# Editing an antibody Fv against a DUF4936 protein

The starting design was a 227-residue antibody Fv that sat across a helix and neighbouring loops of a DUF4936 domain-containing protein from unclassified Burkholderiales. Nothing here was measured: both the structures and the binding effects were computational predictions.

Target: MFIYFRLTGSRATEALQRLGAMQADLRARHPGLTARLLARTDSQDSTEPTWMEVYEHAHGLSEAFLADLRAAVQALPAGLIGPRHTESFAEFRLPTGHAT

Starting design: VH: DVKLQESGGGLVQPGGSLKLSCAASGFTINEDLMSWVRQTPEKRLEWVAYIIPDTPYTYYPDTVKGRFTISRDNAKNTLYLQMNSLKEDTAMYYCARDNPWSPYSFGMDVWGAGTTVTVSS VL: DIQMTQSPSSLSASLGGKVTITCKASQDINKSLAWYQHKPGKGPRLLIHYASTLVPGIPSRFSGSGSGRDYSFSISNLEPEDIATYYCLQSYKLYTFGGGTKLEIK

Predicted complex (target, then binder):
């Protein structure tokens, strides 16, 4: 699950703290969760950067996780980040040349 | 053991330039928020730059914007501060690591001992 | 820019006593405030973040509180090692330090 948003660049340190803490808590409550926070680097907009949250689990994202994520986002300070745009993807099982 | 070591301070004329270095050990400099902070002769602390982890995005206060540039060399695990058009910039300059990944201790938790910059004729 | 007004600029207190230092922001900073201790010859030391959260390993005699624009930092049961200059730092929008408070023990 990929979630991108924009934010005011001068709030970047605040956003790192709050989203970092949010993702650390989600990882602790959901064993095996991959939670990442990325910044778009192919843009010159340091005043309003684009960031992305990435969430993955080997067995798919549970309803319990989705509920916890929703609650955690609602607990963020108002206006810390812009509107979040959620995109869900399925991974193709491409051939690897694996012999076993 | 996490350590930061500044170097490159010295005496410089007004309008001159100087480049400070901060060698990091015990952690990967690119993965953390890194800052430069200075202590003025009046004993005030002033933040002068930070660089966002894993990105080229840099931020400055108005007092140094356009004159100072923070950067890093990941191969050398070293942070830099390029200072141009020096004027009222005499201070002890510190580099610091911010810990954005700890929900319990976010802030500048590792500091160097500092390097002194003196701007005078 | 966010201005931080720290008070007092200096203070003197007795061992075992209690002191309180304040910081006022020029706008609401939503508890994005930290407290640092600075001793000569060393880098600053982070004591408290998010207005009131004690950093692991910092003695519980240090405390912080506040919200909006008004924040307080207290040291109880003062010890000789507490002689230092103390600074607040707002992190809501960029970074701004308070002017500092020099603490002496009499």
């Amino acid at each position: 699950m990929f979630i991108y948003f924009r934010l005011t660049g001068s709030r970047a340190t605040e956003a790192l703290q709050r989203l970092g803490a949010m993702q650390a808590d989600l990882r602790a409550r959901h064993p095996g969760l991959t939670a990442r926070l990325l910044a778009r680097t192919d843009s010159q907009d340091s005043t309003e950067p684009t960031w992305m949250e990435v969430y993955e689990h080997a067995h798919g994202l549970s309803e319990a996780f989705l509920a916890d994520l929703r609650a955690a986002v609602q607990a963020l300070p108002a206006g810390l980040i812009g509107p979040r745009h959620t995109e869900s993807f399925a991974e193709f099982r491409l051939p690897t040349g694996h012999a076993t | 053991d996490v350590k930061l070591q500044e170097s490159g301070g010295g005496l410089v004329q007004p309008g001159g330039s100087l480049k400070l270095s901060c060698a990091a050990s015990g952690f990967t400099i690119n993965e953390d928020l890194m800052s430069w902070v200075r202590q003025t002769p009046e004993k005030r602390l002033e933040w002068v730059a930070y660089i966002i982890p894993d990105t080229p995005y840099t931020y400055y206060p108005d007092t140094v914007k356009g004159r100072f540039t923070i950067s890093r060399d990941n191969a050398k695990n070293t942070l830099y501060l390029q200072m141009n058009s020096l004027k009222e910039d005499t201070a002890m300059y510190y580099c610091a690591r911010d810990n954005p990944w700890s929900p319990y201790s976010f802030g500048m938790d590792v500091w160097g001992a500092g390097t002194t910059v003196t701007v005078s004729s | 820019d966010i201005q931080m007004t720290q008070s007092p600029s200096s203070l003197s207190a007795s061992l075992g006593g209690k002191v309180t230092i304040t910081c006022k922001a020029s706008q609401d900073i939503n508890k994005s405030l930290a407290w640092y201790q600075h001793k000569p010859g060393k880098g600053p030391r982070l004591l408290i973040h998010y207005a009131s959260t004690l950093v692991p390993g910092i003695p519980s005699r240090f405390s912080g509180s506040g919200s909006g624009r008004d924040y307080s930092f207290s040291i109880s049961n003062l010890e000789p090692e507490d002689i230092a200059t103390y600074y607040c730092l707002q992190s809501y929008k960029l970074y701004t330090f308070g002017g500092g408070t020099k603490l002496e023990i009499k």

Numbering is sequential along each chain, with no antibody scheme applied. Binder residues carry VH or VL, and unprefixed residues belong to the target.

CDR-L3 lay against loop residues S10 and R11. Along the helix that followed, CDR-L1 and CDR-L2 met E14 and R18, while CDR-H3 covered the face running from T13 to A24. CDR-H2 reached from that helix to the loop spanning R40 to S46.

## CDR-L3 and the start of the helix

Step 1 evaluated VL Y92E. The tyrosine had rested against R11 and hydrogen-bonded to it through its own backbone. This binder was predicted to bind more weakly than the starting design. It could not be placed reliably on the target. Glutamate might seem a natural partner for arginine, but it probably gave up useful ring packing and brought a negative charge near E14.

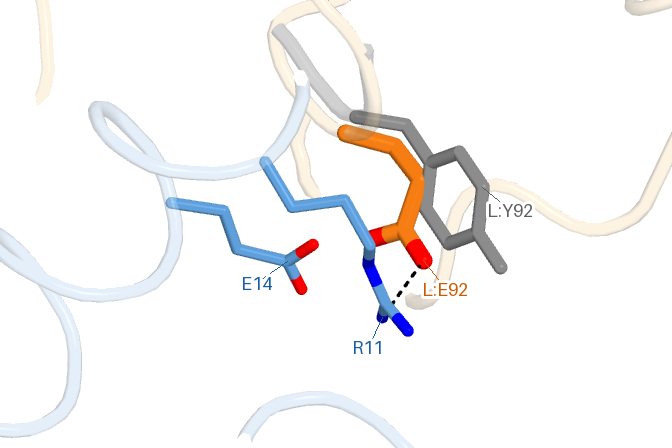
VL Y92E beside R11 and E14, with the old side chain gray, the new one orange and target residues blue. Dashes in these pictures mark polar contacts in a single prediction; some don't hold up in repeat predictions, and the text doesn't count them.

Step 2 combined VH Y50M, VH P100F and VL L94I. The tyrosine had hydrogen-bonded to T13, the proline had touched L16, and the leucine had lain against S10, sharing a backbone-to-backbone hydrogen bond. The calculations indicated that these edits disfavored complex formation. No dependable pose emerged. Methionine lacks the tyrosine hydroxyl, a plausible cost, but either companion could also have contributed.

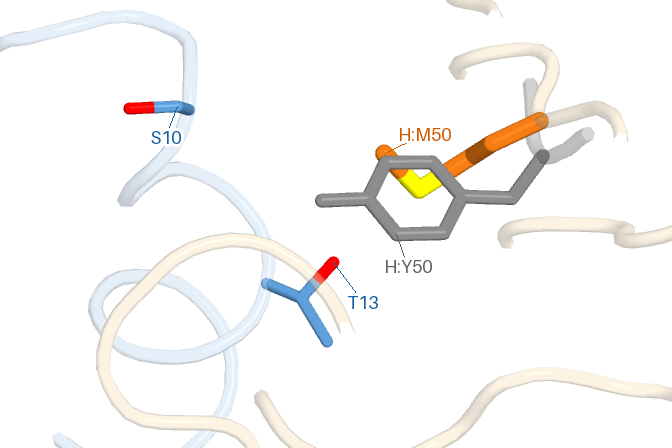
VH Y50M near S10 and T13, overlaid on the earlier design's pose.

Step 3 made VH Y59E, VL Y50H and VL Y95F. These tyrosines had contacted G9, R18 and T13, respectively, and VH Y59 had also hydrogen-bonded to the S46 backbone. The set was expected to lower affinity. Its placement was uncertain, though glutamate would have struggled to reproduce the way VH Y59 bridged two target loops.

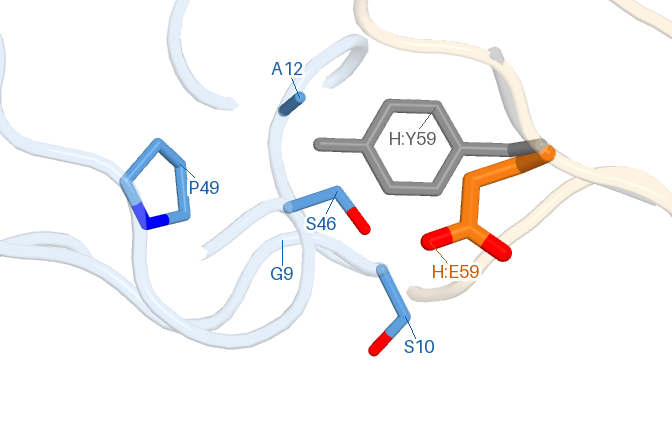
VH Y59E near G9, S10 and S46, overlaid on the earlier pose.

In step 4, the binder was changed by VH Y59I and VL Y92D, replacing that same bridge and the ring against R11. What followed for predicted binding was impairment. The new contacts could not be established. The result echoed the acidic replacement at VL 92 in step 1, although losing the ring and hydroxyl at VH 59 may have mattered too.

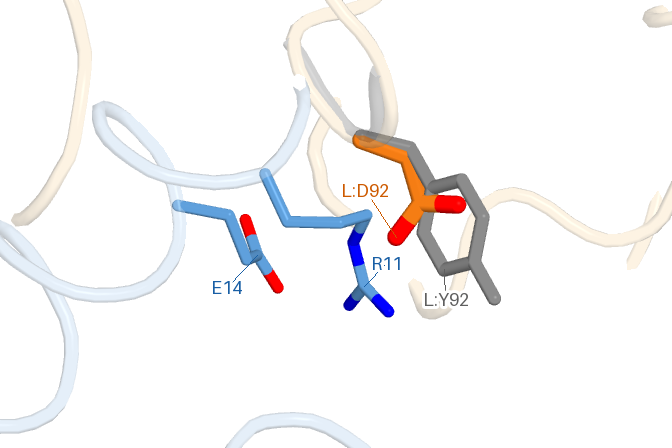
VL Y92D beside R11 and E14, overlaid on the earlier pose.

## The helix face and its flanks

Step 5 paired VH P100F, at the proline against L16, with VL S91G, at a serine that had only grazed E14 and Q17. The modelled binder now bound less readily, and its position was unresolved. Phenylalanine may have crowded the helix, and removing a proline while adding a glycine could also have loosened both CDR3 loops.

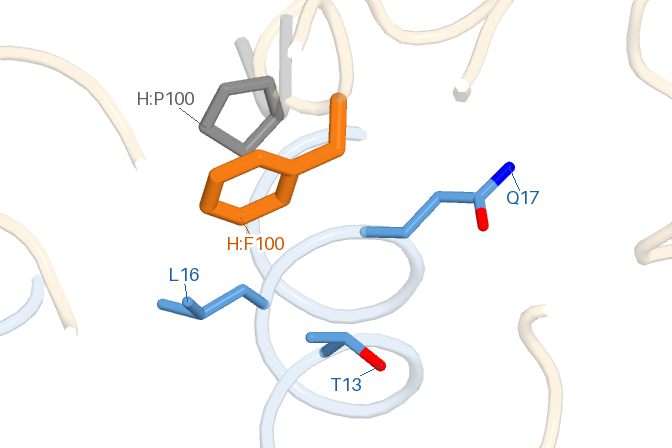
VH P100F with T13, L16 and Q17.

Step 6 evaluated VH L33E and VH Y57S. The leucine had touched T13, while the tyrosine had leaned on S46 and hydrogen-bonded to the backbones of R40 and S43. Predicted binding was weaker than for the best design so far, still the starting one. Without a trustworthy pose, my tentative reading was that a charged residue and a small polar one supplied too little nonpolar surface.

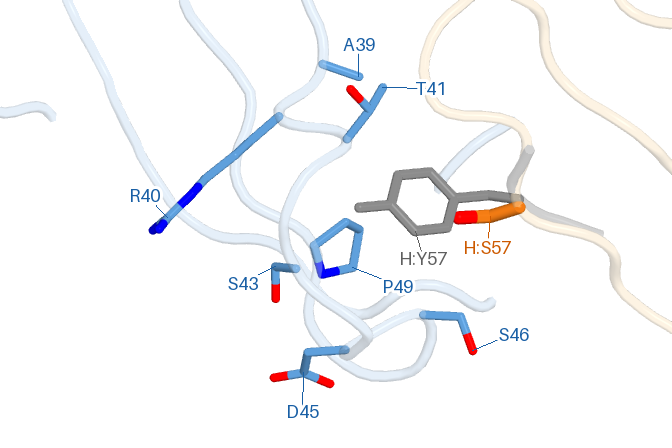
VH Y57S near R40, S43 and S46, overlaid on the earlier pose.

Step 7 introduced VL H49L, at a framework position with no persistent target contact, and VL Y50R, at the ring against R18. The calculations indicated that the pair disfavored complex formation. The geometry remained uncertain, but an arginine facing R18 would plausibly have traded favorable packing for charge repulsion.

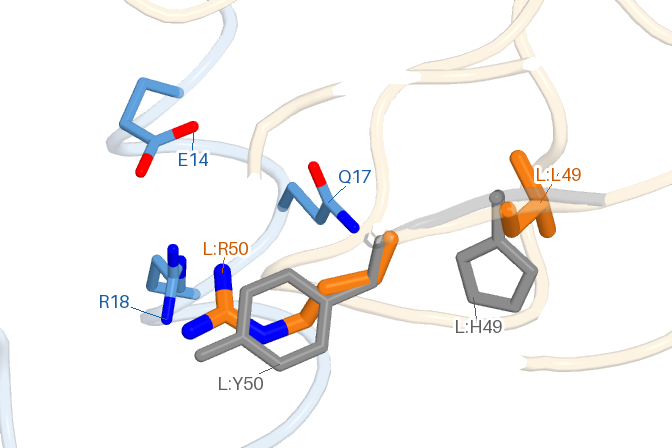
VL Y50R and VL H49L near E14, Q17 and R18, overlaid on the earlier pose.

Step 8 combined VH Y104S, VH F106L and VL K93T. The tyrosine had made no lasting contact, the phenylalanine had covered T13 and Q17, and the lysine had touched S10. The edits were expected to leave affinity roughly intact and were not kept. VH S104 still had no regular partner, VH L106 only brushed Q17, and VL T93 stayed against S10. Reduced packing at VH 106 seemed tolerable, unless another edit had offset it.

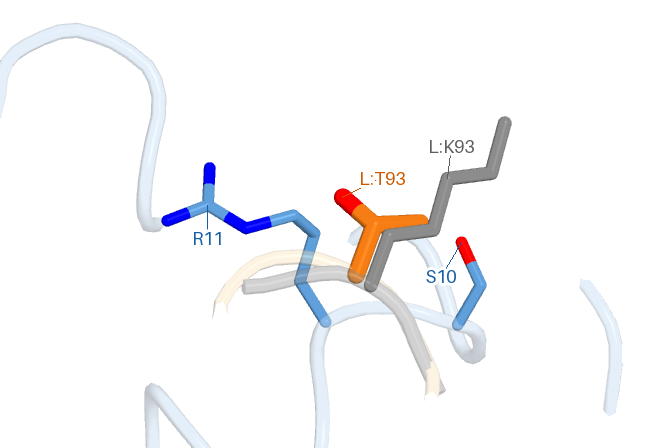
VL K93T beside S10 and R11.

Step 9 changed the binder by VH T55N, VH F106T and VL S32H. The threonine had skimmed A39 and T41, the phenylalanine had met T13 and Q17, and the serine had hydrogen-bonded to E14. The computed consequence was impaired binding, with no reliable placement. Histidine may have been too bulky beside E14, or threonine too small to cover Q17.

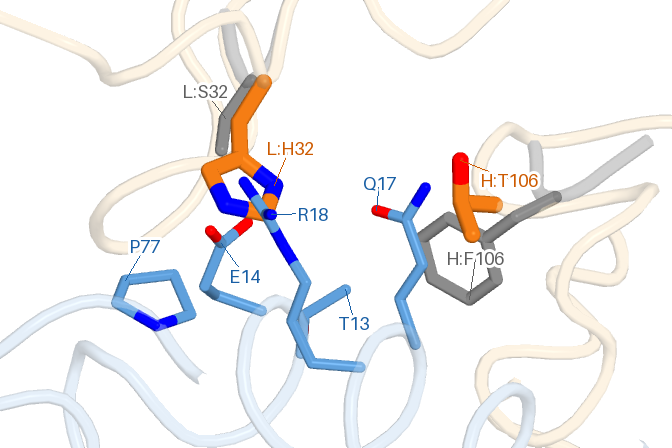
VL S32H and VH F106T near T13, E14, Q17 and R18, overlaid on the earlier pose.

## The polar patch around S10 and E14

Step 10 made VL K93D alone, replacing the lysine against S10. The binder was now predicted to bind more readily, and it became the best design so far. Aspartate kept the S10 contact, added a hydrogen bond to it and also touched R11. Reversing the charge probably suited the neighbouring arginine. Since threonine had brought no net gain in step 8, albeit in company, the carboxylate likely offered more than the mere removal of lysine.

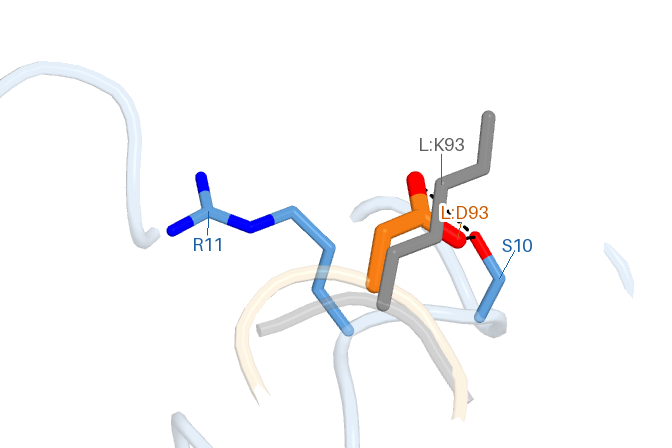
VL K93D beside S10 and R11.

Step 11 evaluated VH F106Y, VL S32N and VL L94F on that background. There, the phenylalanine had rested on Q17, the serine had hydrogen-bonded to E14 and R18, and the leucine had held S10 by packing and backbone pairing. This binder was predicted to bind more strongly, so all three edits were carried forward.

VH Y106 stayed on Q17, VL N32 bonded to E14 alone, and VL F94 preserved the hold on S10. Elsewhere, VH Y57 gained contact with P49 and VL Y92 gained a hydrogen bond to R11. Against that, VH Y50 lost its T13 packing, and the bonds from VH Y57 to S43 and from VL N30 to R18 disappeared. This mixed exchange did not clearly explain the gain or single out an edit.

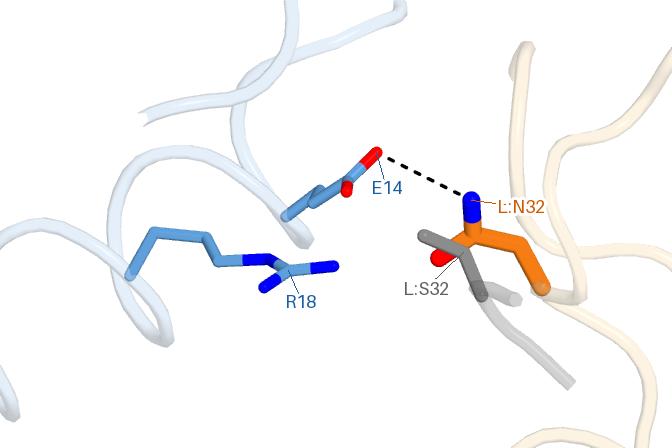
VL S32N with E14 and R18.

## CDR-H2 and the loop from R40 to P49

Step 12 combined VH I52L, VH Y59K and VH D98Y. The isoleucine had lightly touched A12 and L16, as had the aspartate T13 and Q17, while the tyrosine had bridged G9 and S46. The calculations indicated that these edits strongly disfavored complex formation. No credible pose was available. Losing the bridge was a reasonable suspect, as in steps 3 and 4, but a large ring at VH 98 could also have distorted CDR-H3.

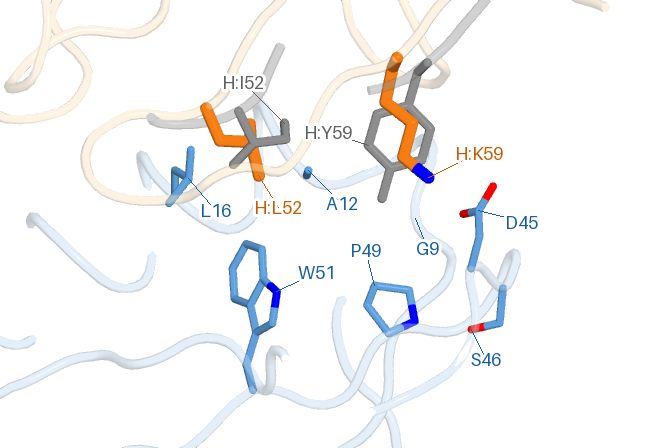
VH Y59K and VH I52L near G9, A12, L16 and S46.

Step 13 paired VH Y57I with VH Y104L. The first tyrosine had hydrogen-bonded to the R40 backbone and lain against Q44, S46 and P49, while the second had no consistent target partner. The pair was expected to raise affinity greatly, giving a new best design so far.

VH I57 only grazed A39 and R40, and VH L104 still made no sustained contact. However, VH W101 regained packing against L16, and VH Y106 formed a hydrogen bond to the Q17 backbone. The edited residues' own contacts did not account for the gain. Perhaps one or both let CDR-H3 settle better onto the helix.

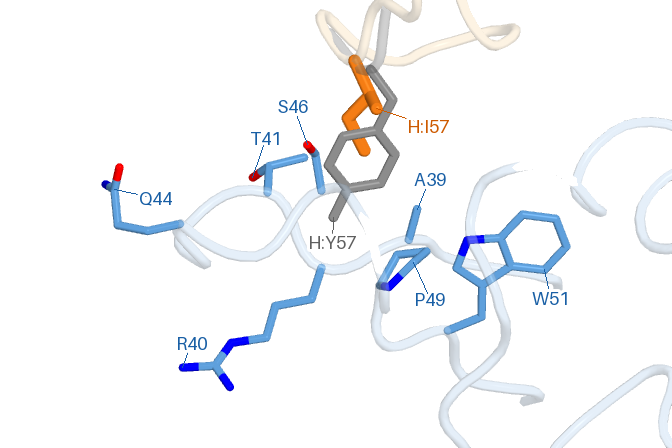
VH Y57I near A39, R40, Q44, S46 and P49.

## The CDR3 loops at Q17 and R11

Step 14 changed this binder by VH Y106P and VL Y92W, replacing tyrosines that had packed and hydrogen-bonded at Q17 and R11, respectively. What followed was a large predicted impairment, and the new arrangement could not be defined. Proline probably sacrificed the Q17 interactions and constrained the loop, while tryptophan may have fitted poorly beside R11.

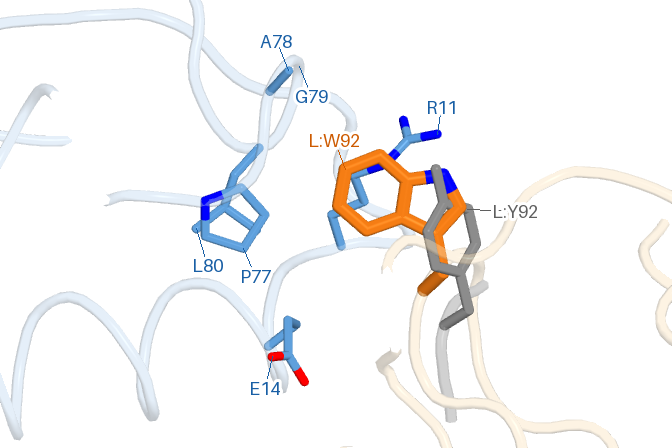
VL Y92W near R11, E14 and P77 through L80.

Step 15 made VH P100Q alone, where the proline had contacted L16 and Q17. The modelled binder bound about as before, so proline stayed. Glutamine lay against T13, L16 and Q17 and hydrogen-bonded to Q17. VH Y50 and VL Y95 picked up T13 packing, while VH W101 lost contact with G20. The added interactions may only have repaid that loss and the cost of ordering a more flexible residue.

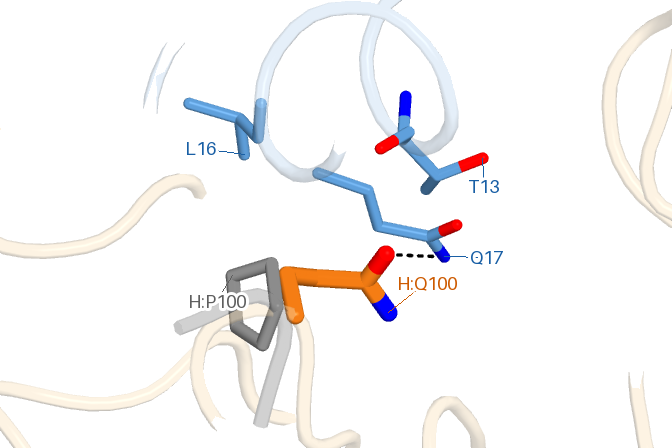
VH P100Q with T13, L16 and Q17.

Step 16 evaluated VH G107R, VL N32Y and VL Y92H. The glycine had just reached Q17, the asparagine had hydrogen-bonded to E14, and the tyrosine had held R11. This binder was predicted to bind far more weakly than the best design so far. Its contacts were unresolved, but two much larger side chains could have crowded the helix while histidine offered R11 less surface.

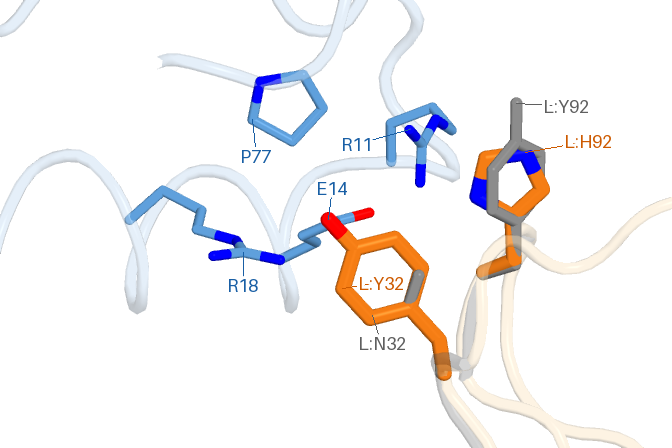
VL Y92H and VL N32Y near R11, E14, R18 and P77, overlaid on the earlier pose.

## The whole interface

The overall best was the design from step 13, carrying VH Y57I, VH Y104L, VH F106Y, VL S32N, VL K93D and VL L94F. It was predicted to bind far better than the start, with a confidently modelled interface.

Final design: VH: DVKLQESGGGLVQPGGSLKLSCAASGFTINEDLMSWVRQTPEKRLEWVAYIIPDTPITYYPDTVKGRFTISRDNAKNTLYLQMNSLKEDTAMYYCARDNPWSPLSYGMDVWGAGTTVTVSS VL: DIQMTQSPSSLSASLGGKVTITCKASQDINKNLAWYQHKPGKGPRLLIHYASTLVPGIPSRFSGSGSGRDYSFSISNLEPEDIATYYCLQSYDFYTFGGGTKLEIK

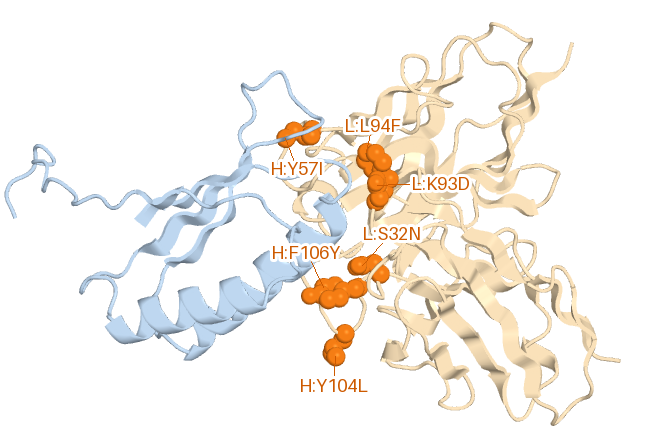
The final complex, with the target pale blue, the binder pale orange and side chains that differ from the start as orange spheres.

At S10 and R11, the predictions favored aspartate at VL 93, the only improvement traced to a single edit. It was flanked by tyrosine at VL 92 and a hydrophobic residue at VL 94 whose backbone paired with S10. Along the helix, they favored a compact hydrogen-bonding residue at VL 32 for E14, tyrosine at VL 50 for R18 and tyrosine at VH 106 for Q17. VH P53, VH P100 and VH W101 provided nonpolar cover for L16, with glutamine tolerated at VH 100. On the adjoining loops, VH P56 met T41 and VH Y59 bridged G9 and S46. Isoleucine at VH 57 and leucine at VH 104 were favored as a pair despite little direct contact.

The clearest thing the predictions argued against was glutamate at VL 92, right next to the position where an acid helped. Other replacements of VL Y92 or VH Y59, rings at VL 32, phenylalanine at VH 100, proline at VH 106 and arginine facing R18 also looked worth avoiding, although each was tested only alongside other edits.